Mutating an antibody Fv against the MTTase N-terminal domain

The target was the MTTase N-terminal domain of the probable threonylcarbamoyladenosine tRNA methylthiotransferase from Pyrococcus horikoshii.

Target sequence (residues written without a prefix): VKVYIENYGCARNRADGEIMAALLYLSGHEIVESPEESEIVVVNSCAVKDPTERKIARRIRELLDNGKKVIVTGCLPHVNPDVIDERVSAILGVKSIDRIVQAVEYAMR

Starting Fv (heavy chain H: and light chain L:, each numbered sequentially): VH: QVQLVQSGAEVKKPGASVKVSCKAFGYTSDVPPIHWVRQAPGQGLEWVGWIILISDIKRYAQKFQGRVTMTRDTSISTAYMELSRLRSDDTAVYYCARYDREGGEESVSWGQGTMVTVSS VL: DIQMTQSPSSVSASVGDRVTIACQASQYIRDLLNWYQQRPGKAPQLLIYKASSLQSGVPSRFSGSGSGTDFTLTINSLQPEDFATYYCQQRYNQRYTFGGGTKLEIK

Computed backbone of the complex, before any changes:
């Protein structure tokens, strides 16, 4: 499936995005360069402060409203899962990014 | 279909703890959250919390914060709910449940329930 | 937490009657409300999701409506198997609170 990875946060968070991209590529999925090209968007986020949290939460809602399936990864789920829209297909914490293939396969259902 | 199988009934004394298990079967069975819901005899449904098996992310209802602990064992696709400092009003059937979305249709799978009786 | 208020707490009705059950959320929840039926000694079963969408296999005499804060479950032409307890549940946030329930009894 076509997957776009949208990274928010620090260099560590971007490195995790690269790991997830590599795992998805090796499993036969395609990493695309824009959310418009994708079926699934991985929002890889590390919420540091409220304005950033609200921005990410709104972005998740926008993607869902536009018919994208969304997987949320990173530290936002540990910090404040309450802001994550109920419609997201899966949520992965920072120590579970290696499970991104299972999350994508679930979302495809 | 996701199947959820819970541990058997428990009888406990006030002040003790109880740990209820919920095993999930099926492909990608550990991706969505496992919810815990309880129901005291003759009473309504009460949401206790949820845990994601694949990522160990969890949320508890405020009423149970400090007394409930949810854990998991990903190798056997099992969620656990532990309730401590039990009181007689914790007597209830405890259900695990999983909410799924497939092709836009929602569904809910329930475990069979675990009766926990707290009596002196 | 979002509080869910159901009314009435119980209702007596006859086979063939039309029954309406109300559920009110303490804040805006869009259409993210589920309705459940529970028979004695059984786990709850999903009837309606997203306020108005019938779960597969649920008879068409059940319908749901509403959005925002006010929601309604309607049962047209009650059947003997419909005598049960009904719960609403919000799914707007990651805290899935239930209403207090409505017991539907045979008159």
């Amino acid at each position: 499936v076509k997957v776009y990875i949208e990274n928010y946060g620090c260099a560590r968070n971007r490195a995790d995005g690269e790991i997830m991209a590599a795992l998805l590529y090796l499993s036969g999925h395609e990493i695309v360069e824009s959310p418009e090209e994708s079926e699934i968007v991985v929002v890889n986020s590390c919420a540091v402060k409220d304005p950033t949290e609200r921005k990410i939460a709104r972005r998740i809602r926008e993607l869902l409203d536009n018919g994208k399936k969304v997987i949320v990864t990173g530290c936002l789920p540990h910090v404040n899962p309450d802001v994550i829209d109920e419609r997201v297909s899966a949520i992965l914490g920072v120590k579970s990014i290696d499970r991104i293939v299972q999350a994508v396969e679930y979302a495809m259902r | 279909q996701v199947q959820l199988v819970q541990s058997g009934a428990e009888v406990k004394k006030p002040g003790a703890s109880v740990k209820v298990s919920c095993k999930a079967f099926g492909y990608t069975s550990d991706v969505p959250p496992i919810h815990w819901v309880r129901q005291a005899p003759g009473q309504g449904l009460e949401w206790v919390g949820w845990i994601i098996l694949i990522s160990d992310i969890k949320r508890y209802a405020q009423k149970f914060q400090g007394r409930v602990t949810m854990t998991r064992d990903t190798s056997i696709s099992t969620a656990y709910m532990e309730l401590s400092r039990l009181r007689s009003d914790d007597t209830a059937v405890y259900y695990c449940a999983r909410y799924d979305r497939e092709g836009g249709e929602e569904s809910v799978s329930w475990g069979q329930g675990t009766m926990v009786t707290v009596s002196s | 937490d979002i509080q869910m208020t159901q009314s009435p707490s119980s209702v007596s009705a006859s086979v063939g009657d039309r029954v309406t059950i109300a559920c009110q959320a303490s804040q805006y929840i869009r259409d993210l409300l589920n309705w459940y039926q529970q028979r004695p000694g059984k786990a709850p079963q999903l009837l309606i999701y997203k306020a108005s969408s019938l779960q597969s296999g649920v008879p068409s005499r059940f319908s749901g409506s509403g959005s925002g804060t006010d929601f309604t479950l309607t049962i047209n032409s009650l059947q003997p198997e419909d005598f049960a307890t009904y719960y609403c549940q919000q799914r707007y946030n990651q805290r899935y609170t239930f209403g207090g329930g409505t017991k539907l009894e045979i008159k």

Every statement about binding here rests on a prediction, with structures and outcomes alike computed rather than measured.

Mutant 1. L:R30->W, in CDR-L1, made the modelled interaction stronger. The arginine had formed a salt bridge with the target's D85 but also lay near the like charge of R87, whereas the tryptophan made no lasting contact with the target. An attraction and a repulsion disappeared together, so the contacts alone did not explain the gain. This mutant became the running best.

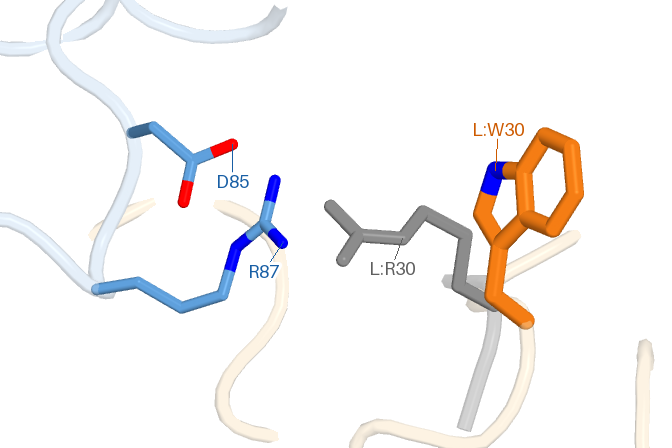
L:R30->W near target D85 and R87, with the old side chain in gray, the new one in orange and target residues in blue. Here and below, any dashes link polar atoms that lie close in one sampled model; the text goes by what most predictions agree on, which may be fewer bonds.

Mutant 2. H:I54->L, in CDR-H2, left predicted binding about the same. Leucine lay against the target's L92 and R99, as isoleucine had, and also reached Q102. Nearby, CDR-H1 gained some packing but lost other contacts, including the salt bridge from H:D30 to R99. The gains and losses may have offset each other, and the isoleucine was kept.

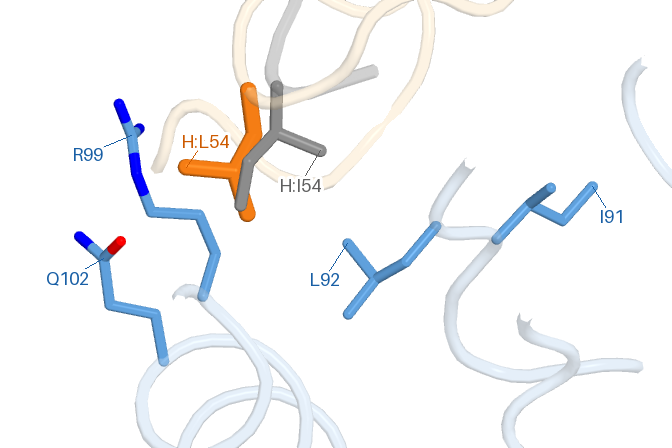
H:I54->L with target I91, L92, R99 and Q102.

Mutant 3. With H:P32->Q, in CDR-H1, the modelled interaction was essentially unchanged. Glutamine preserved the proline's packing against the target's Y106 and added a hydrogen bond to the backbone of S89. Among several shifts elsewhere, H:S55 lost its hydrogen bond to the backbone of I91, which may be part of why the new bond brought no net benefit. The mutation was not carried forward.

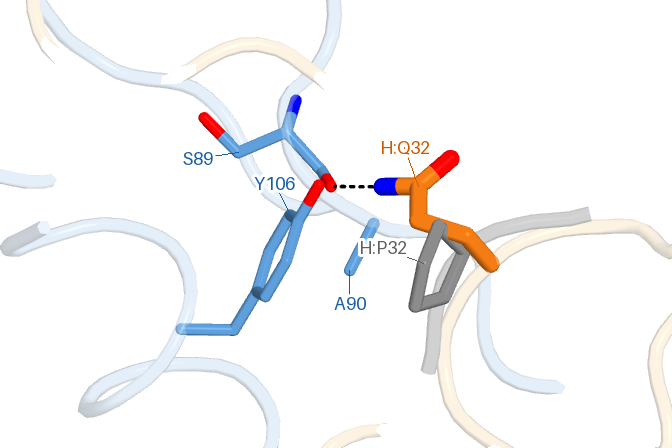
H:P32->Q beside target S89, A90 and Y106.

Mutant 4. H:R101->N, in CDR-H3, was predicted to diminish binding. The arginine had made a salt bridge with the target's E86 and rested against R87, while asparagine only grazed Y106. A short, neutral amide probably lacked both the reach and the charge to engage this loop of the target. The running best kept its arginine.

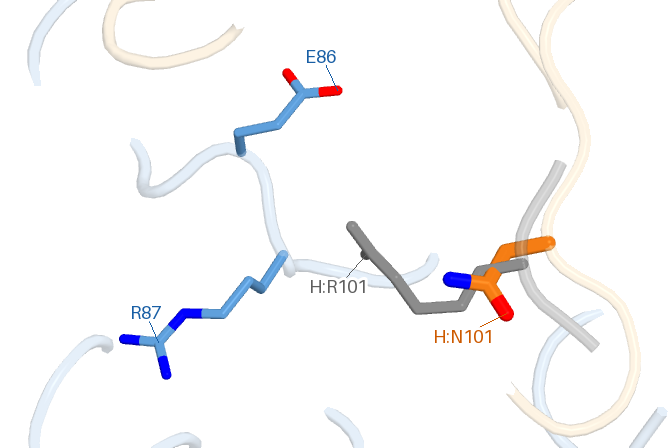
H:R101->N with target E86 and R87.

Mutant 5. H:D100->Y in CDR-H3 and L:N93->M in CDR-L3 together weakened the modelled interaction. H:D100 had formed a hydrogen bond with the target's Y106, a residue that the bulkier tyrosine hardly met. On the light chain, methionine packed against D82, where asparagine had made only marginal contact. The lost hydrogen bond was a plausible cause, but neither mutation was tried alone, so the blame could not be assigned. Both were dropped.

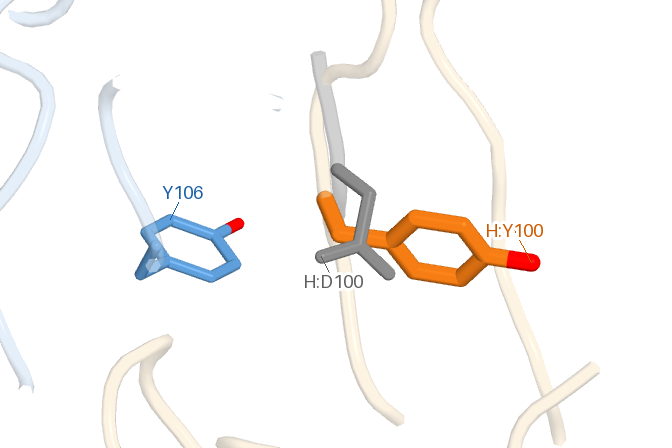
H:D100->Y next to target Y106.

Mutant 6. Predicted binding fell with H:D30->L, in CDR-H1. The aspartate had paired with the target's R99 in a salt bridge, and leucine merely brushed that residue. The rest of the loop gained packing on A90 but gave up contacts with Q102, E105 and Y106. A hydrocarbon side chain cannot complement an arginine's charge, which likely contributed to the loss. The aspartate stayed.

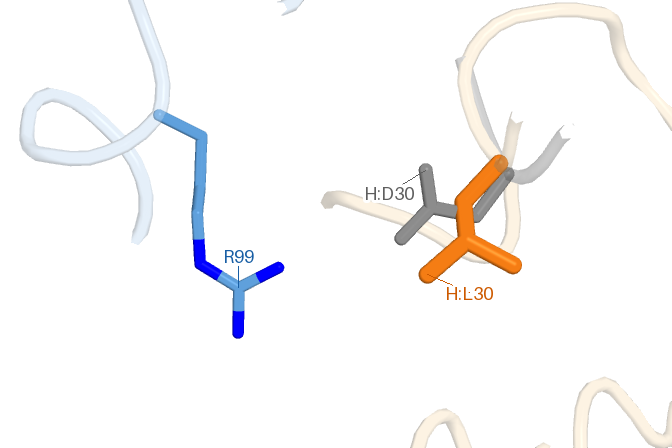
H:D30->L with target R99.

Mutant 7. L:R91->Q, in CDR-L3, made the modelled interaction far weaker. The arginine had formed a salt bridge with the target's E86, the same glutamate engaged by H:R101. The mutant could not be placed reliably on the target, so its contacts were unknown, although losing a positive charge beside E86 was a reasonable explanation. The running best was unchanged.

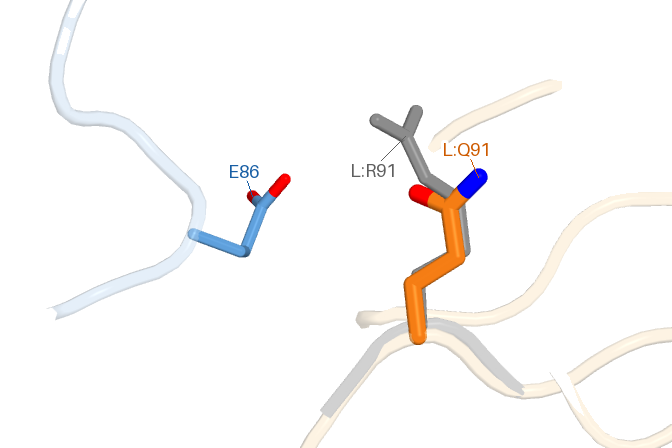
L:R91->Q and target E86, with the mutant laid onto the earlier design's pose.

Mutant 8. H:I52->L, in CDR-H2, was predicted to diminish binding sharply. Isoleucine had packed against I91 on a strand of the target, and with leucine no dependable model of the complex emerged. The two side chains are similar in size and hydrophobicity but branch at different carbons, so the site may have required the shape of isoleucine. There were no new contacts to confirm this, and the mutation was discarded.

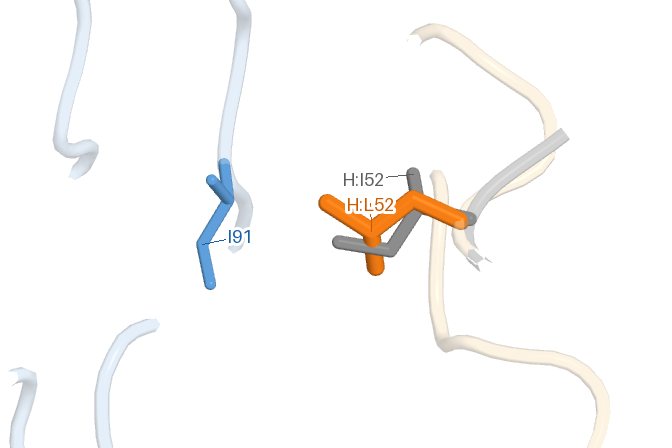
H:I52->L and target I91, with the mutant superimposed on the earlier design's pose.

Mutant 9. H:S55->D in CDR-H2 and L:W30->R in CDR-L1 together strengthened the modelled interaction. Serine had hydrogen-bonded to the backbone of the target's I91 and G93 and packed against L92. Aspartate bonded to the backbone of G93 and K95 and to S96, packing against G93 and S96 as well, while H:I54 also gained contact with S96. The restored L:R30 again lay near the like charge of R87. Because that reversal undid mutant 1, this design differed from the start only by H:S55->D, yet it surpassed a mutant that had already beaten the start. The aspartate therefore earned the credit for the gain over the start, probably because a carboxylate suits a loop offering backbone amides and a serine hydroxyl. The pair was carried forward in the new running best.

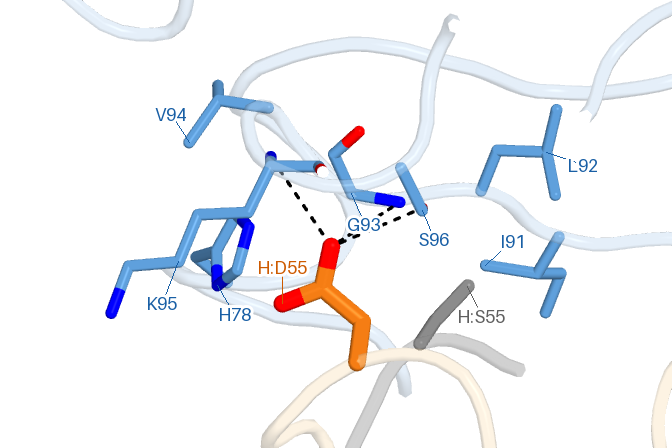
H:S55->D with target H78 and the stretch from I91 to S96.

Mutant 10. L:Q94->N, in CDR-L3, had no clear effect on predicted binding. Glutamine had packed against the target's D82 and hydrogen-bonded to the backbone of I84. The shorter asparagine kept the I84 bond and traded the packing for a bond to the backbone of P81. Either amide seemed able to serve this stretch of backbone, and the glutamine remained.

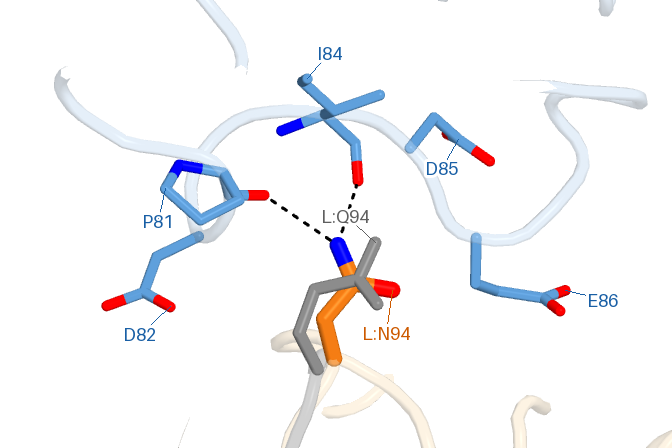
L:Q94->N among target P81, D82, I84, D85 and E86.

Mutant 11. The modelled interaction became much weaker with H:D30->N, in CDR-H1. The salt bridge to the target's R99 vanished, and asparagine held no persistent contact in its place. Since asparagine nearly matches aspartate in shape, this result and mutant 6 both pointed to the negative charge as the feature that mattered. The mutation was not kept.

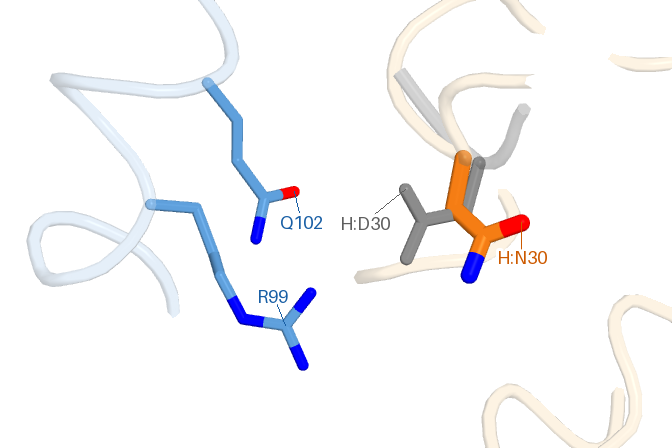
H:D30->N near target R99 and Q102.

Mutant 12. H:Y27->Q, also in CDR-H1, was predicted to diminish binding. The tyrosine had hydrogen-bonded to the target's E105 in the starting design, but it had no stable target contact in the running best, and neither did the glutamine. The contacts thus left the loss unexplained, though the aromatic ring might have helped to shape its own loop. The tyrosine was retained.

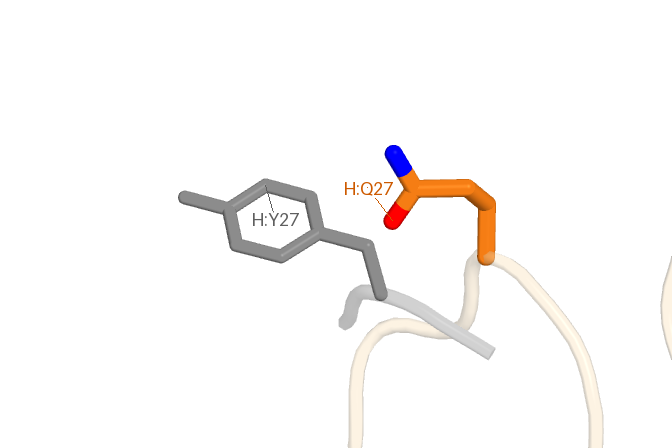
H:Y27->Q, with the old binder laid onto the new pose and no target residue close enough to draw.

Mutant 13. H:R101->I, in CDR-H3, greatly weakened the modelled interaction. Isoleucine gave up the salt bridge to the target's E86 and made only glancing contact with Y106, and H:D55 lost its bond to the backbone of K95. A polar and a hydrophobic replacement had now both fallen short, suggesting that the position needed a long, positively charged side chain. H:R101 stayed in place.

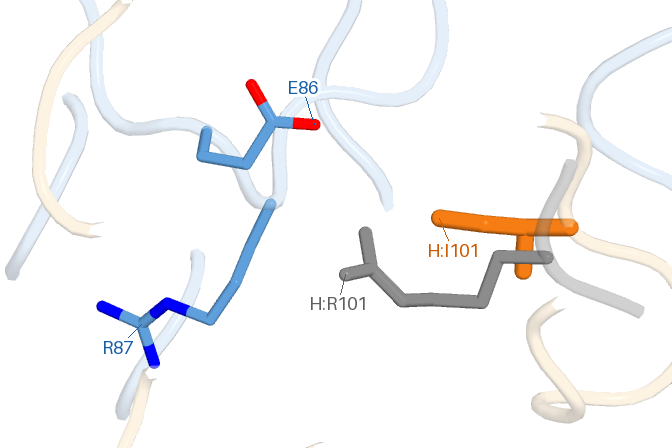
H:R101->I with target E86 and R87.

Mutant 14. L:Y92->D, in CDR-L3, was predicted to boost binding. Neither side chain made sustained contact with the target. Elsewhere, H:R101 gained a hydrogen bond to the backbone of E86, and H:I54 lost its packing against S96. The benefit may have been indirect, through loop conformation or overall charge, but the contacts did not establish a cause. This mutant became the running best.

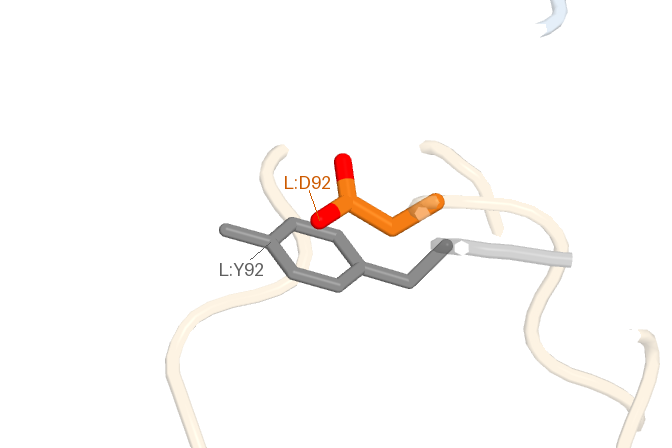
L:Y92->D, with no target residue close enough to draw.

Mutant 15. The modelled interaction held steady with L:R95->K, in CDR-L3. Arginine had formed a salt bridge with the target's D82, which lysine scarcely reached. That particular bridge appeared dispensable, perhaps because the positive charge remained nearby and H:R59 also paired with D82. The running best kept the arginine.

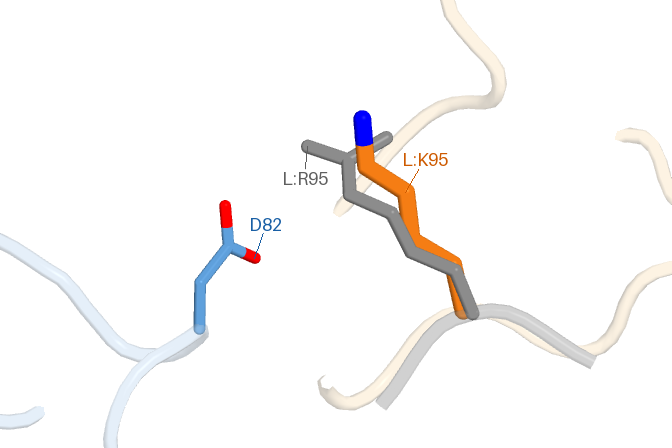
L:R95->K beside target D82.

Mutant 16. L:R91->K, in the same loop, made little difference to predicted binding. Lysine reproduced both the packing and the salt bridge with the target's E86, although H:R101 lost its bond to that residue's backbone. Set against the large loss with glutamine in mutant 7, this suggested that a positive charge mattered more here than the particular group carrying it. The lysine was not adopted.

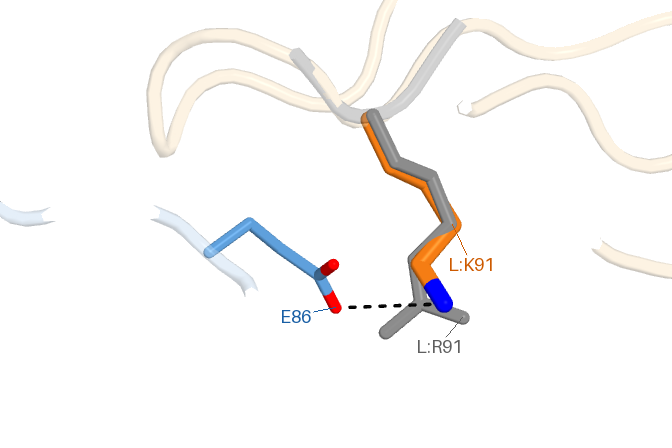
L:R91->K with target E86.

Mutant 17. With H:W50->L, in CDR-H2, the modelled interaction got weaker. Tryptophan had lain against the target's P81, whereas leucine found no consistent partner, and both H:R59 and L:Q94 lost their packing against D82. A broad aromatic face packs well on a proline ring, and leucine was probably too small to stand in for it. The tryptophan was kept.

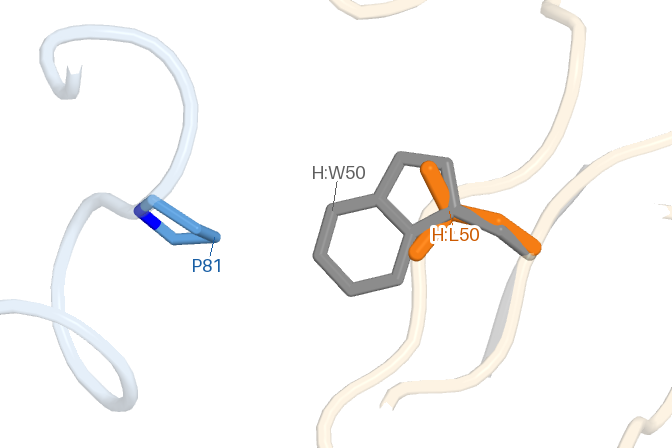
H:W50->L next to target P81.

Mutant 18. L:R30->Y, in CDR-L1, was predicted to diminish binding greatly. In the running best, the arginine formed a salt bridge with the target's D85 despite lying near R61 and R87. Tyrosine made no lasting contact, L:Y96 lost its hydrogen bond to E86, and contacts shifted along CDR-H1. The missing salt bridge was not a sufficient explanation, since tryptophan had also removed it in mutant 1 and improved the prediction. The difference might have come from the side chains themselves or from the mutations acquired in between. The tyrosine was rejected.

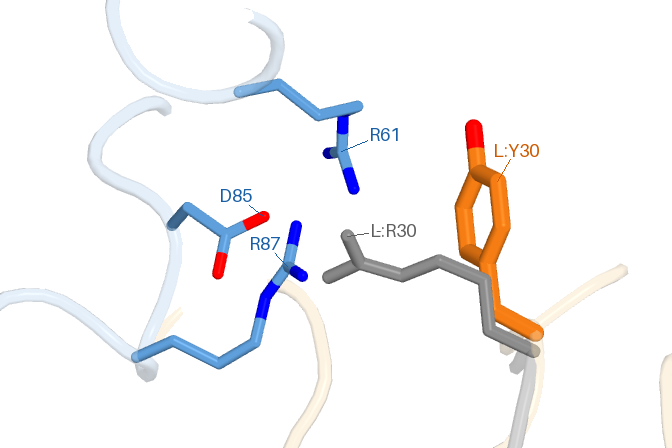
L:R30->Y with target R61, D85 and R87.

The best design overall was mutant 14, which differed from the start by H:S55->D and L:Y92->D. Its modelled interaction was far stronger than that of the starting Fv, and its interface was predicted with confidence.

Final sequence: VH: QVQLVQSGAEVKKPGASVKVSCKAFGYTSDVPPIHWVRQAPGQGLEWVGWIILIDDIKRYAQKFQGRVTMTRDTSISTAYMELSRLRSDDTAVYYCARYDREGGEESVSWGQGTMVTVSS VL: DIQMTQSPSSVSASVGDRVTIACQASQYIRDLLNWYQQRPGKAPQLLIYKASSLQSGVPSRFSGSGSGTDFTLTINSLQPEDFATYYCQQRDNQRYTFGGGTKLEIK

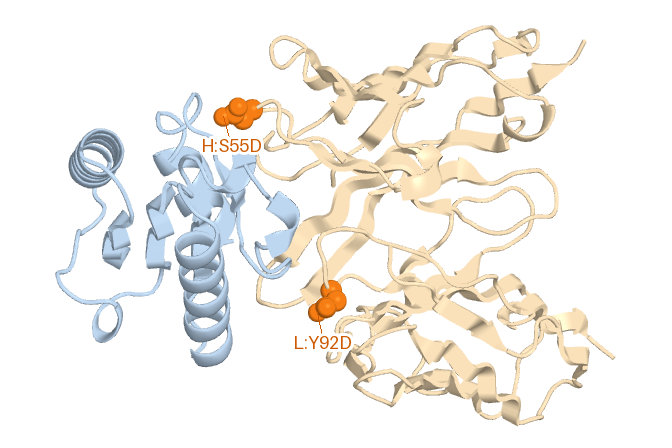
The whole final complex, with the target in pale blue, the binder in pale orange and the side chains that differ from the start as orange spheres.

Against this target, the predictions favored matched charges at two sites. The target's E86 called for long, positive side chains, namely arginine at H:101 and arginine or lysine at L:91, while its R99 called for aspartate at H:30. In CDR-H2 they favored aspartate at H:55 to hydrogen-bond with the loop from G93 to S96, isoleucine at H:52 against I91, and the large aromatic ring of H:W50 against P81. The target's Y106 was met by H:V31, H:P32 and H:D100, though the value of the H:D100 hydrogen bond was never isolated. Aspartate at L:92 and tyrosine at H:27 were also preferred, for reasons that direct contacts did not reveal.

The predictions tolerated leucine at H:54, glutamine at H:32, asparagine at L:94 and lysine at L:95, without rewarding any of them. The changes they argued against were neutralizing the partners of E86 or R99, shrinking H:W50, altering the branching of H:I52 and, in the final design, replacing L:R30 with tyrosine.